# Mutations in a nanobody modelled against a YlbF family regulator

Target, a bacterial YlbF family regulator: METTIEETAVMQKTRELCQAILDQPNMQSVQRRVKTFMGDEKARGQYDDVVSKGQALQQKQQMSVPLSGEEIADFEQHREALLQNPVAREFMDAQEEMHSVQHTIQQYVTKTLELGRLPTEEDLNGGCCGGHSSCGCGH

Starting nanobody: QVQLQESGGGLVQAGGSLRLSCKASGITVPLSLMTWYRQAPGKERELVALIFVFGITYTVDSVKGRFTISRDNVQNTVYLEMNNLKPEDTAVYYCNAVDRRDLLGYWGQGTQVTVSS

Predicted starting complex, target first:
């Protein structure tokens, strides 16, 4: 072979990014946390109950039925109890960690293409304060 | 305004197979957690299987080895492959997506699966 066939820099960095995602400590523990949750009858029951109560509230909203303060408080109380269960908390933390990785990557790529330059933290946080002489955030 | 739509239910004889689909619309990125629930007549709704956006999956013991959950993030669709179906699997199957910790989210209308002996 007379010349070296080079991968584009974008492709090389893309593979490096994918490997970095897999190498994160929180990603390596996600499967364990999910297995622990699925094997915990109490944690699963609490989770399913909160999800069902949430569905009931959403159905009333979709049908324009007023929500009572009692049923909202009941949902919030059960949700708070669920968050105090460490098995359920670790399961939900795993979901949030995976969402955060996906969301951050998407924001950087989207903003880079939109701006034609690498975004700053201000660019990623909604752009309300980016480059303005003043910022109301209510704009 | 995320919407979920199940399809693929029906009547099947014991030992048969079905593939359920849940298509998500109104999203710009794949939803981080998708779950299949089922509810048999006179019973409480139960979790059957779940899948995270990075393909980490779980199925409950009662269907382990027979049901497989998967997703296609390009088509925004989650699948439940159901093999070796038993009459006990008869239920309405719902897909659900709840994002983050508020545990409010989106539900499909459900698809009926009926397994005859």
């Amino acid at each position: 072979m007379e010349t070296t066939i080079e991968e584009t820099a974008v492709m090389q960095k893309t593979r490096e990014l994918c490997q970095a995602i897999l190498d994160q400590p929180n990603m390596q523990s996600v499967q364990r946390r999910v297995k622990t949750f699925m094997g915990d009858e109490k944690a699963r029951g609490q989770y399913d109950d909160v999800v069902s109560k949430g569905q009931a509230l959403q159905q009333k909203q979709q049908m324009s039925v007023p929500l009572s303060g009692e049923e909202i408080a009941d949902f919030e109380q059960h949700r708070e109890a669920l968050l105090q269960n460490p098995v359920a908390r670790e399961f939900m933390d795993a979901q949030e960690e995976m969402h955060s990785v996906q969301h951050t990557i998407q924001q950087y790529v989207t903003k880079t293409l939109e701006l034609g330059r690498l975004p700053t933290e201000e660019d990623l946080n909604g752009g309300c304060c980016g480059g303005h002489s003043s910022c109301g955030c209510g704009h | 305004q995320v919407q979920l739509q199940e399809s693929g239910g029906g009547l099947v004889q014991a030992g048969g197979s079905l593939r359920l689909s849940c298509k998500a619309s109104g999203i710009t990125v794949p939803l981080s957690l998708m779950t299949w629930y089922r509810q048999a007549p006179g019973k409480e709704r139960e979790l059957v299987a779940l899948i995270f956006v990075f393909g980490i999956t779980y199925t409950v013991d009662s269907v382990k080895g027979r049901f497989t959950i998967s997703r296609d993030n390009v088509q925004n669709t989650v699948y439940l492959e159901m093999n070796n179906l038993k009459p006990e699997d008869t239920a309405v199957y719902y897909c659900n997506a709840v994002d983050r910790r508020d545990l409010l989210g989106y539900w499909g209308q459900g698809t009926q699966v009926t397994v005859s002996s």

The site was helical, with a hydrophobic face around target Val34, Met38, Phe91 and Met98. In the starting model, the binder's CDR2 covered this face, CDR1 lay near target Gln95 and His99, and CDR3 reached toward target Val50, Phe75 and Met92. Framework residues met target Asp48, Val51 and Gln55. Numbering is sequential along each chain and follows no antibody scheme.

All structures and effects described here were computed, and none was confirmed by experiment. Each variant was made from, and compared with, the running best, initially the starting nanobody.

1. R101V+D102E, in CDR3, was disfavored by the calculation. Binder Arg101 had only grazed target Arg79, whereas Val101 formed a backbone hydrogen bond to it. Binder Glu102, like the aspartate before it, stayed at the fringe of target Phe75 and Arg79. These contacts did not explain the decline.

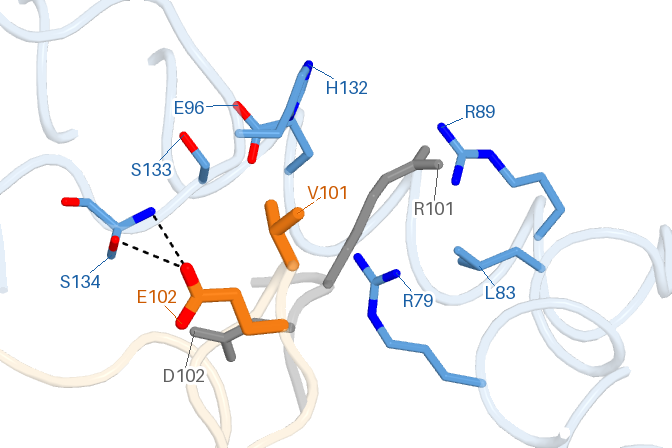
R101V+D102E, with old side chains in gray, new ones in orange, and target residues, including Arg79, Leu83 and Glu96, in blue. Each close-up shows one of several predicted models, with close polar atoms joined by dashes; the text counts only contacts that most of the models share.

2. F54S+L103W gave a far poorer predicted binder. In the running best, Phe54 of CDR2 lay against target Met27 and Met98, and Leu103 of CDR3 against target Tyr47, Val50 and Met92. The variant could not be placed reliably on the target. Removing a ring from one hydrophobic patch while adding bulk at another could have done harm at either.

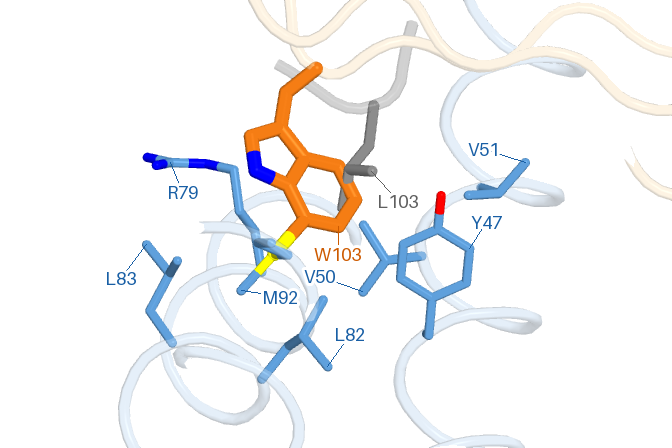
L103W beside target Tyr47, Val50, Arg79, Leu83 and Met92.

3. V29F+S32Y, in CDR1, increased predicted affinity and became the running best. Binder Val29 had rested on target Gln106, but Phe29 found no stable partner. Binder Tyr32 only brushed target Gln95, giving up the serine's hydrogen bond to it and packing against target His99. Meanwhile, binder Pro30 and Leu31 gained packing against target Gln102 and His99, respectively, so the benefit may have come from a reseating of the loop.

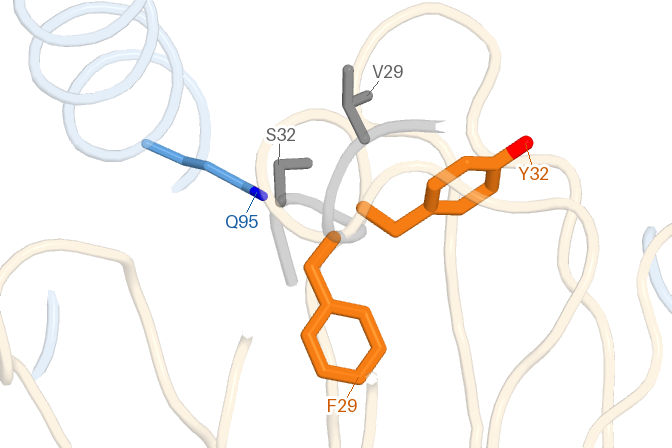
V29F+S32Y near target Gln95, with the old binder superimposed on the new pose.

4. L33I+Y58E was superior by the score, and both mutations joined the running best. Ile33 in CDR1 kept the leucine's contacts with target Phe91 and Gln95, and Glu58 in CDR2 kept the tyrosine's with target Val34, Lys35 and Met38. Binder Pro30 gained a backbone hydrogen bond to target Gln95, while binder Leu47 and Leu50 reached target Tyr47 and Phe37, respectively. A carboxylate may suit the neighborhood of target Lys35, although no salt bridge appeared and neither mutation was tested alone.

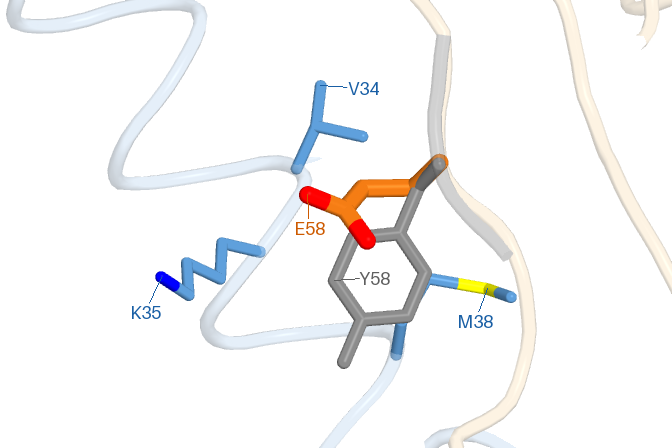
Y58E beside target Val34, Lys35 and Met38.

5. L50T+F54K, in CDR2, was strongly disfavored, and the model found no dependable binding mode. Binder Leu50 had covered target Val34, Phe37, Met38 and Phe91, while binder Phe54 sat among target Ile21, Met98, Val101 and Gln102. A small polar side chain and a charged one were probably poor partners for this largely nonpolar surface.

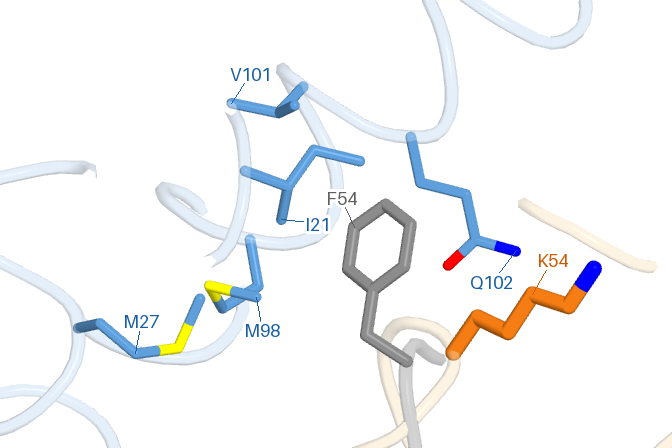
F54K with target Ile21, Met27, Met98, Val101 and Gln102.

6. With L31I+E58Y, predicted affinity decreased sharply. Ile31 in CDR1 still met target His99, and the restored binder Tyr58 touched the same residues as the glutamate. Binder Leu50 lost target Phe37, a small visible change for so large an effect. Removing the charge near target Lys35 may have contributed, as may the branching of isoleucine close to the CDR1 backbone.

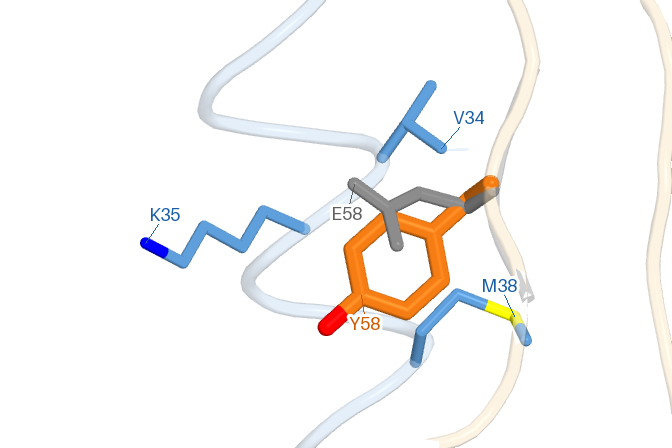
E58Y beside target Val34, Lys35 and Met38.

7. E58Y+D102Q was far inferior by the score. In CDR3, Gln102 lost the aspartate's backbone hydrogen bond to target Arg79, although binder Arg101 took up such a bond and added a salt bridge to target Glu96. Binder Tyr58 kept the glutamate's partners, but the contacts that binder Pro30, Leu47 and Leu50 had gained in variant 4 disappeared. The reversion shared with variant 6 suggested that Glu58 mattered, without isolating it.

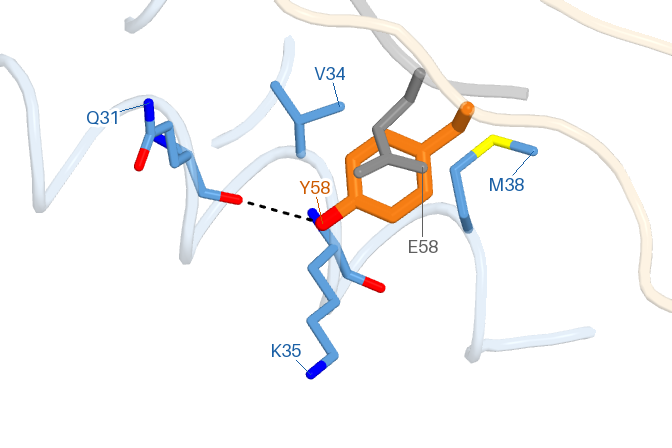
E58Y with target Gln31, Val34, Lys35 and Met38.

8. L50F+Y106K was expected to hurt binding. Binder Phe50 retained target Val34, Met38 and Phe91 but missed Phe37, and nearby framework Leu47 lost target Met38 and Tyr47. In CDR3, Lys106 only skimmed target Gln58, against which the tyrosine had packed. Despite some gains elsewhere, the rigid ring at position 50 may have fitted less well than leucine.

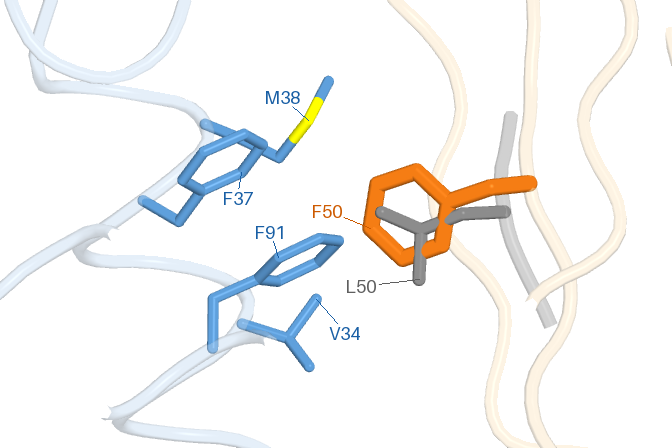
L50F among target Val34, Phe37, Met38 and Phe91.

9. F29Y+L103H produced a poorer predicted binder. Binder Tyr29 picked up target Gln102, while binder Pro30 lost its packing there and its hydrogen bond to target Gln95. Binder Leu103 had nestled among target Val50, Arg79, Leu83 and Met92, but histidine made no persistent contact, plausibly because it was too polar for that pocket.

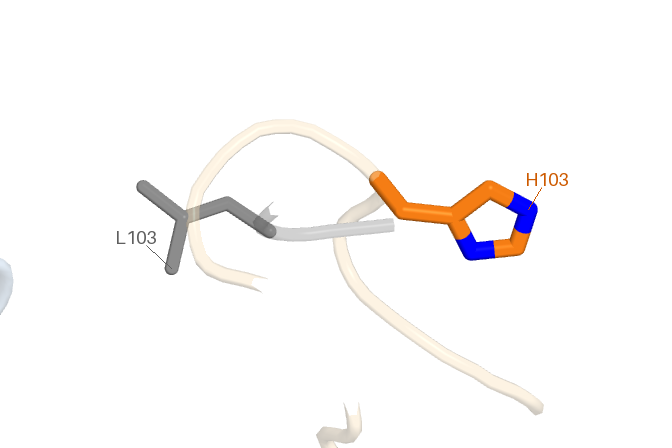
L103H, with the old binder superimposed on the new pose and no target residue near enough to draw.

10. E58V+R100L lowered predicted affinity. Binder Val58 kept target Val34 and Met38 but no longer reached Lys35. In CDR3, Leu100 lay against target Met92 and Gln95, forfeiting the arginine's salt bridge to target Glu96. Each mutation removed a charge next to an opposite one on the target, and nonpolar packing apparently did not compensate.

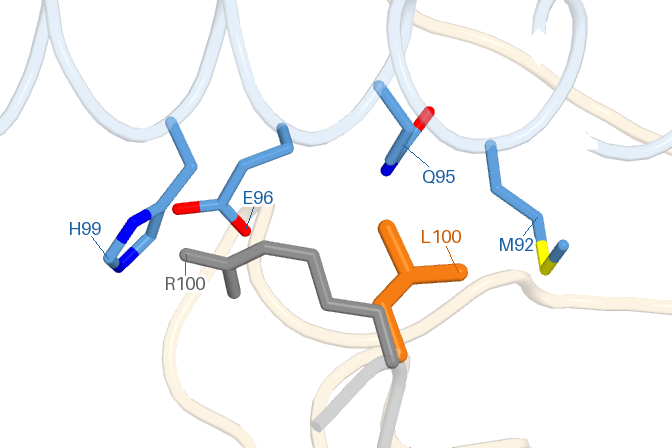
R100L with target Met92, Gln95, Glu96 and His99.

11. D102Y+L103N was heavily disfavored by the calculation. Binder Tyr102 lost the backbone hydrogen bond to target Arg79 and only grazed target Gln58. Binder Asn103 made glancing contacts with target Val50, Val51 and Arg79, abandoning Leu83 and Met92. Asparagine is close to leucine in size, which pointed to polarity as a problem, though the tyrosine may have shared the blame.

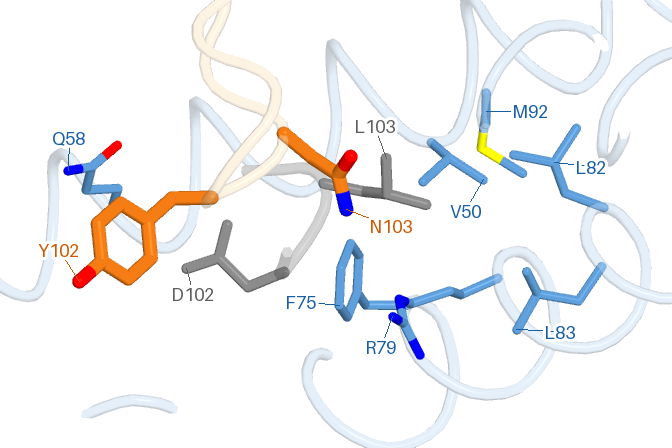
D102Y+L103N with target Val50, Gln58, Arg79, Leu83 and Met92.

12. For V53R+L103W, predicted affinity fell steeply. Arg53 in CDR2 kept the valine's contact with target Met98 and added a hydrogen bond to target Gln102. Binder Trp103 retained the leucine's partners and also reached target Tyr47 and Leu82. However, framework Arg45 lost its hydrogen bond to target Gln55, and binder Pro30 and Phe54 lost packing against target Gln102 and Ile21, respectively. Accommodating the larger side chains may have disturbed the rest of the interface.

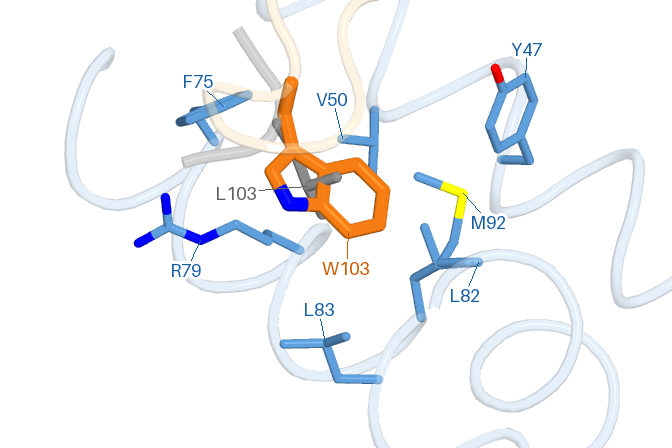
L103W among target Tyr47, Val50, Arg79, Leu82, Leu83 and Met92.

13. F54L+E58Y made a much poorer predicted binder. Binder Leu54 held on to target Met98 but fell short of Ile21, Val101 and Gln102, suggesting that hydrophobicity without the ring's reach was insufficient. As in variants 6 and 7, Tyr58 came with the loss of contact between binder Leu50 and target Phe37, so either mutation could have been costly.

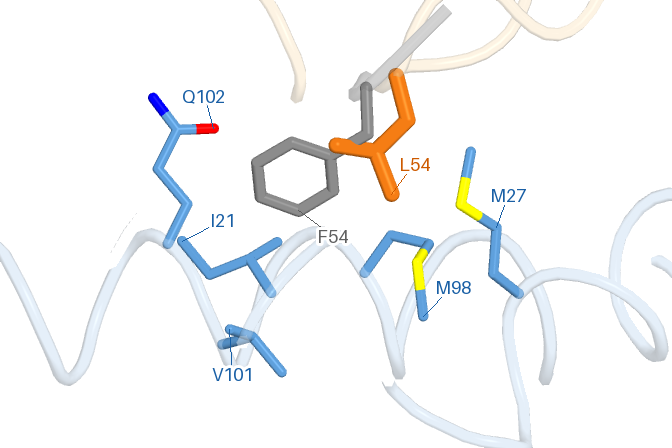
F54L with target Ile21, Met27, Met98, Val101 and Gln102.

14. Y32V+N96E was inferior by the score. Binder Val32 traded the tyrosine's backbone hydrogen bond to target Gln95 for packing against target Gln95, Met98 and His99. The hydrogen bond from binder Pro30 moved to target Gln102, and binder Leu31 lost target His99, so CDR1 seemed to slip back toward its starting arrangement. At the base of CDR3, Glu96 remained as peripheral as the asparagine, near target Val51.

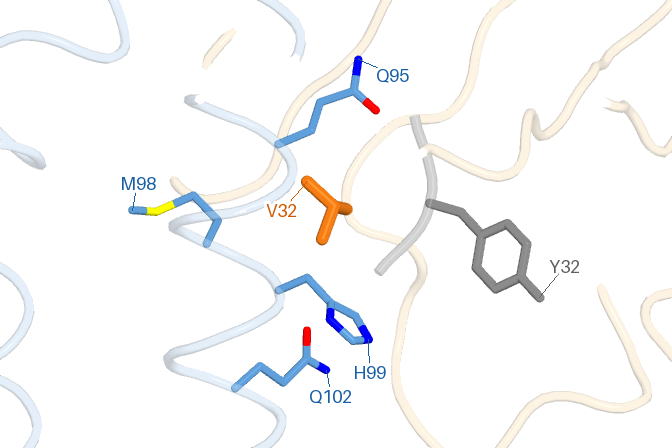
Y32V with target Gln95, Met98, His99 and Gln102, the old binder superimposed on the new pose.

15. I56M+Y106R was expected to hurt affinity. Ile56 in CDR2 had touched target Met27, Val30, Gln31 and Met98, whereas methionine kept only Met27 and Val30. Binder Arg106, like the earlier lysine, scarcely met target Gln58. At both positions, a flexible chain probably packed less snugly than the branched or aromatic one it replaced.

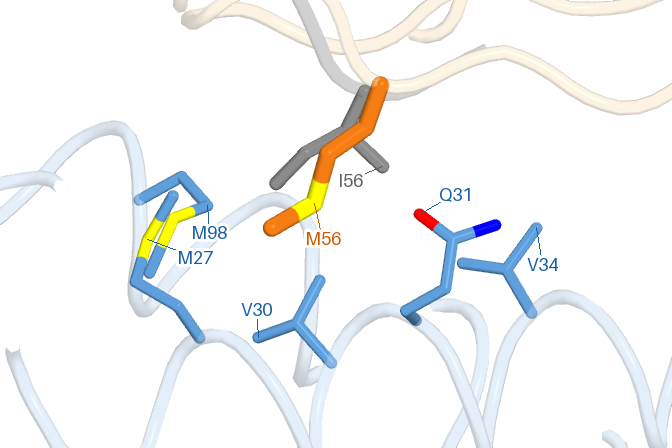
I56M with target Met27, Val30, Gln31, Val34 and Met98.

The best design overall was variant 4, carrying V29F+S32Y+L33I+Y58E. It was a far better predicted binder than the starting nanobody, and its interface was modelled with confidence.

Final sequence: QVQLQESGGGLVQAGGSLRLSCKASGITFPLYIMTWYRQAPGKERELVALIFVFGITETVDSVKGRFTISRDNVQNTVYLEMNNLKPEDTAVYYCNAVDRRDLLGYWGQGTQVTVSS

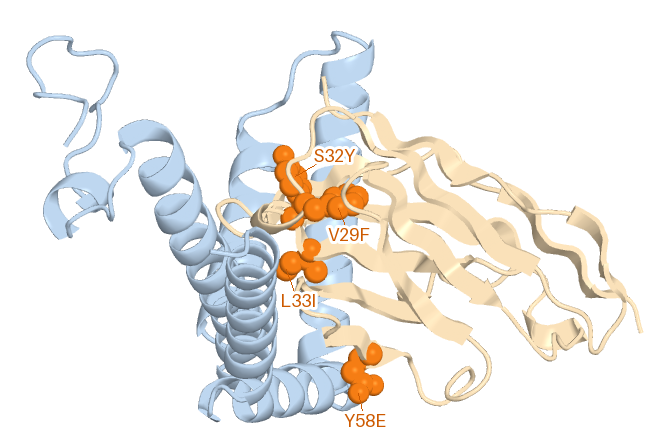
The final complex, with the target in pale blue, the binder in pale orange and the side chains that differ from the start as orange spheres.

Against this target, the predictions favored a hydrophobic core of closely fitted side chains. Binder Ile33, Leu50, Phe52, Phe54 and Ile56 covered the face around target Val34, Phe91 and Met98, and binder Leu103 occupied the pocket by target Val50, Leu83 and Met92. The apparent preferences were an aromatic ring at binder position 54, leucine at 50 and 103, and a branched aliphatic chain at 56. Because mutations came in pairs, each of these remained an inference.

Around that core, the calculation favored complementary charges, with binder Glu58 near target Lys35 and binder Arg100 paired with target Glu96. The best model also had backbone hydrogen bonds from binder Pro30 and Tyr32 to target Gln95 and from binder Asp102 to target Arg79, with binder Tyr106 against target Gln58. Framework Tyr37, Arg45 and Trp107 supported the interface but were never varied. By these predictions, the changes to avoid were polar or smaller residues in the core, extra bulk at binder positions 50 and 103, basic residues at 106, and loss of the charges at 58 and 100, above all a return to Tyr58.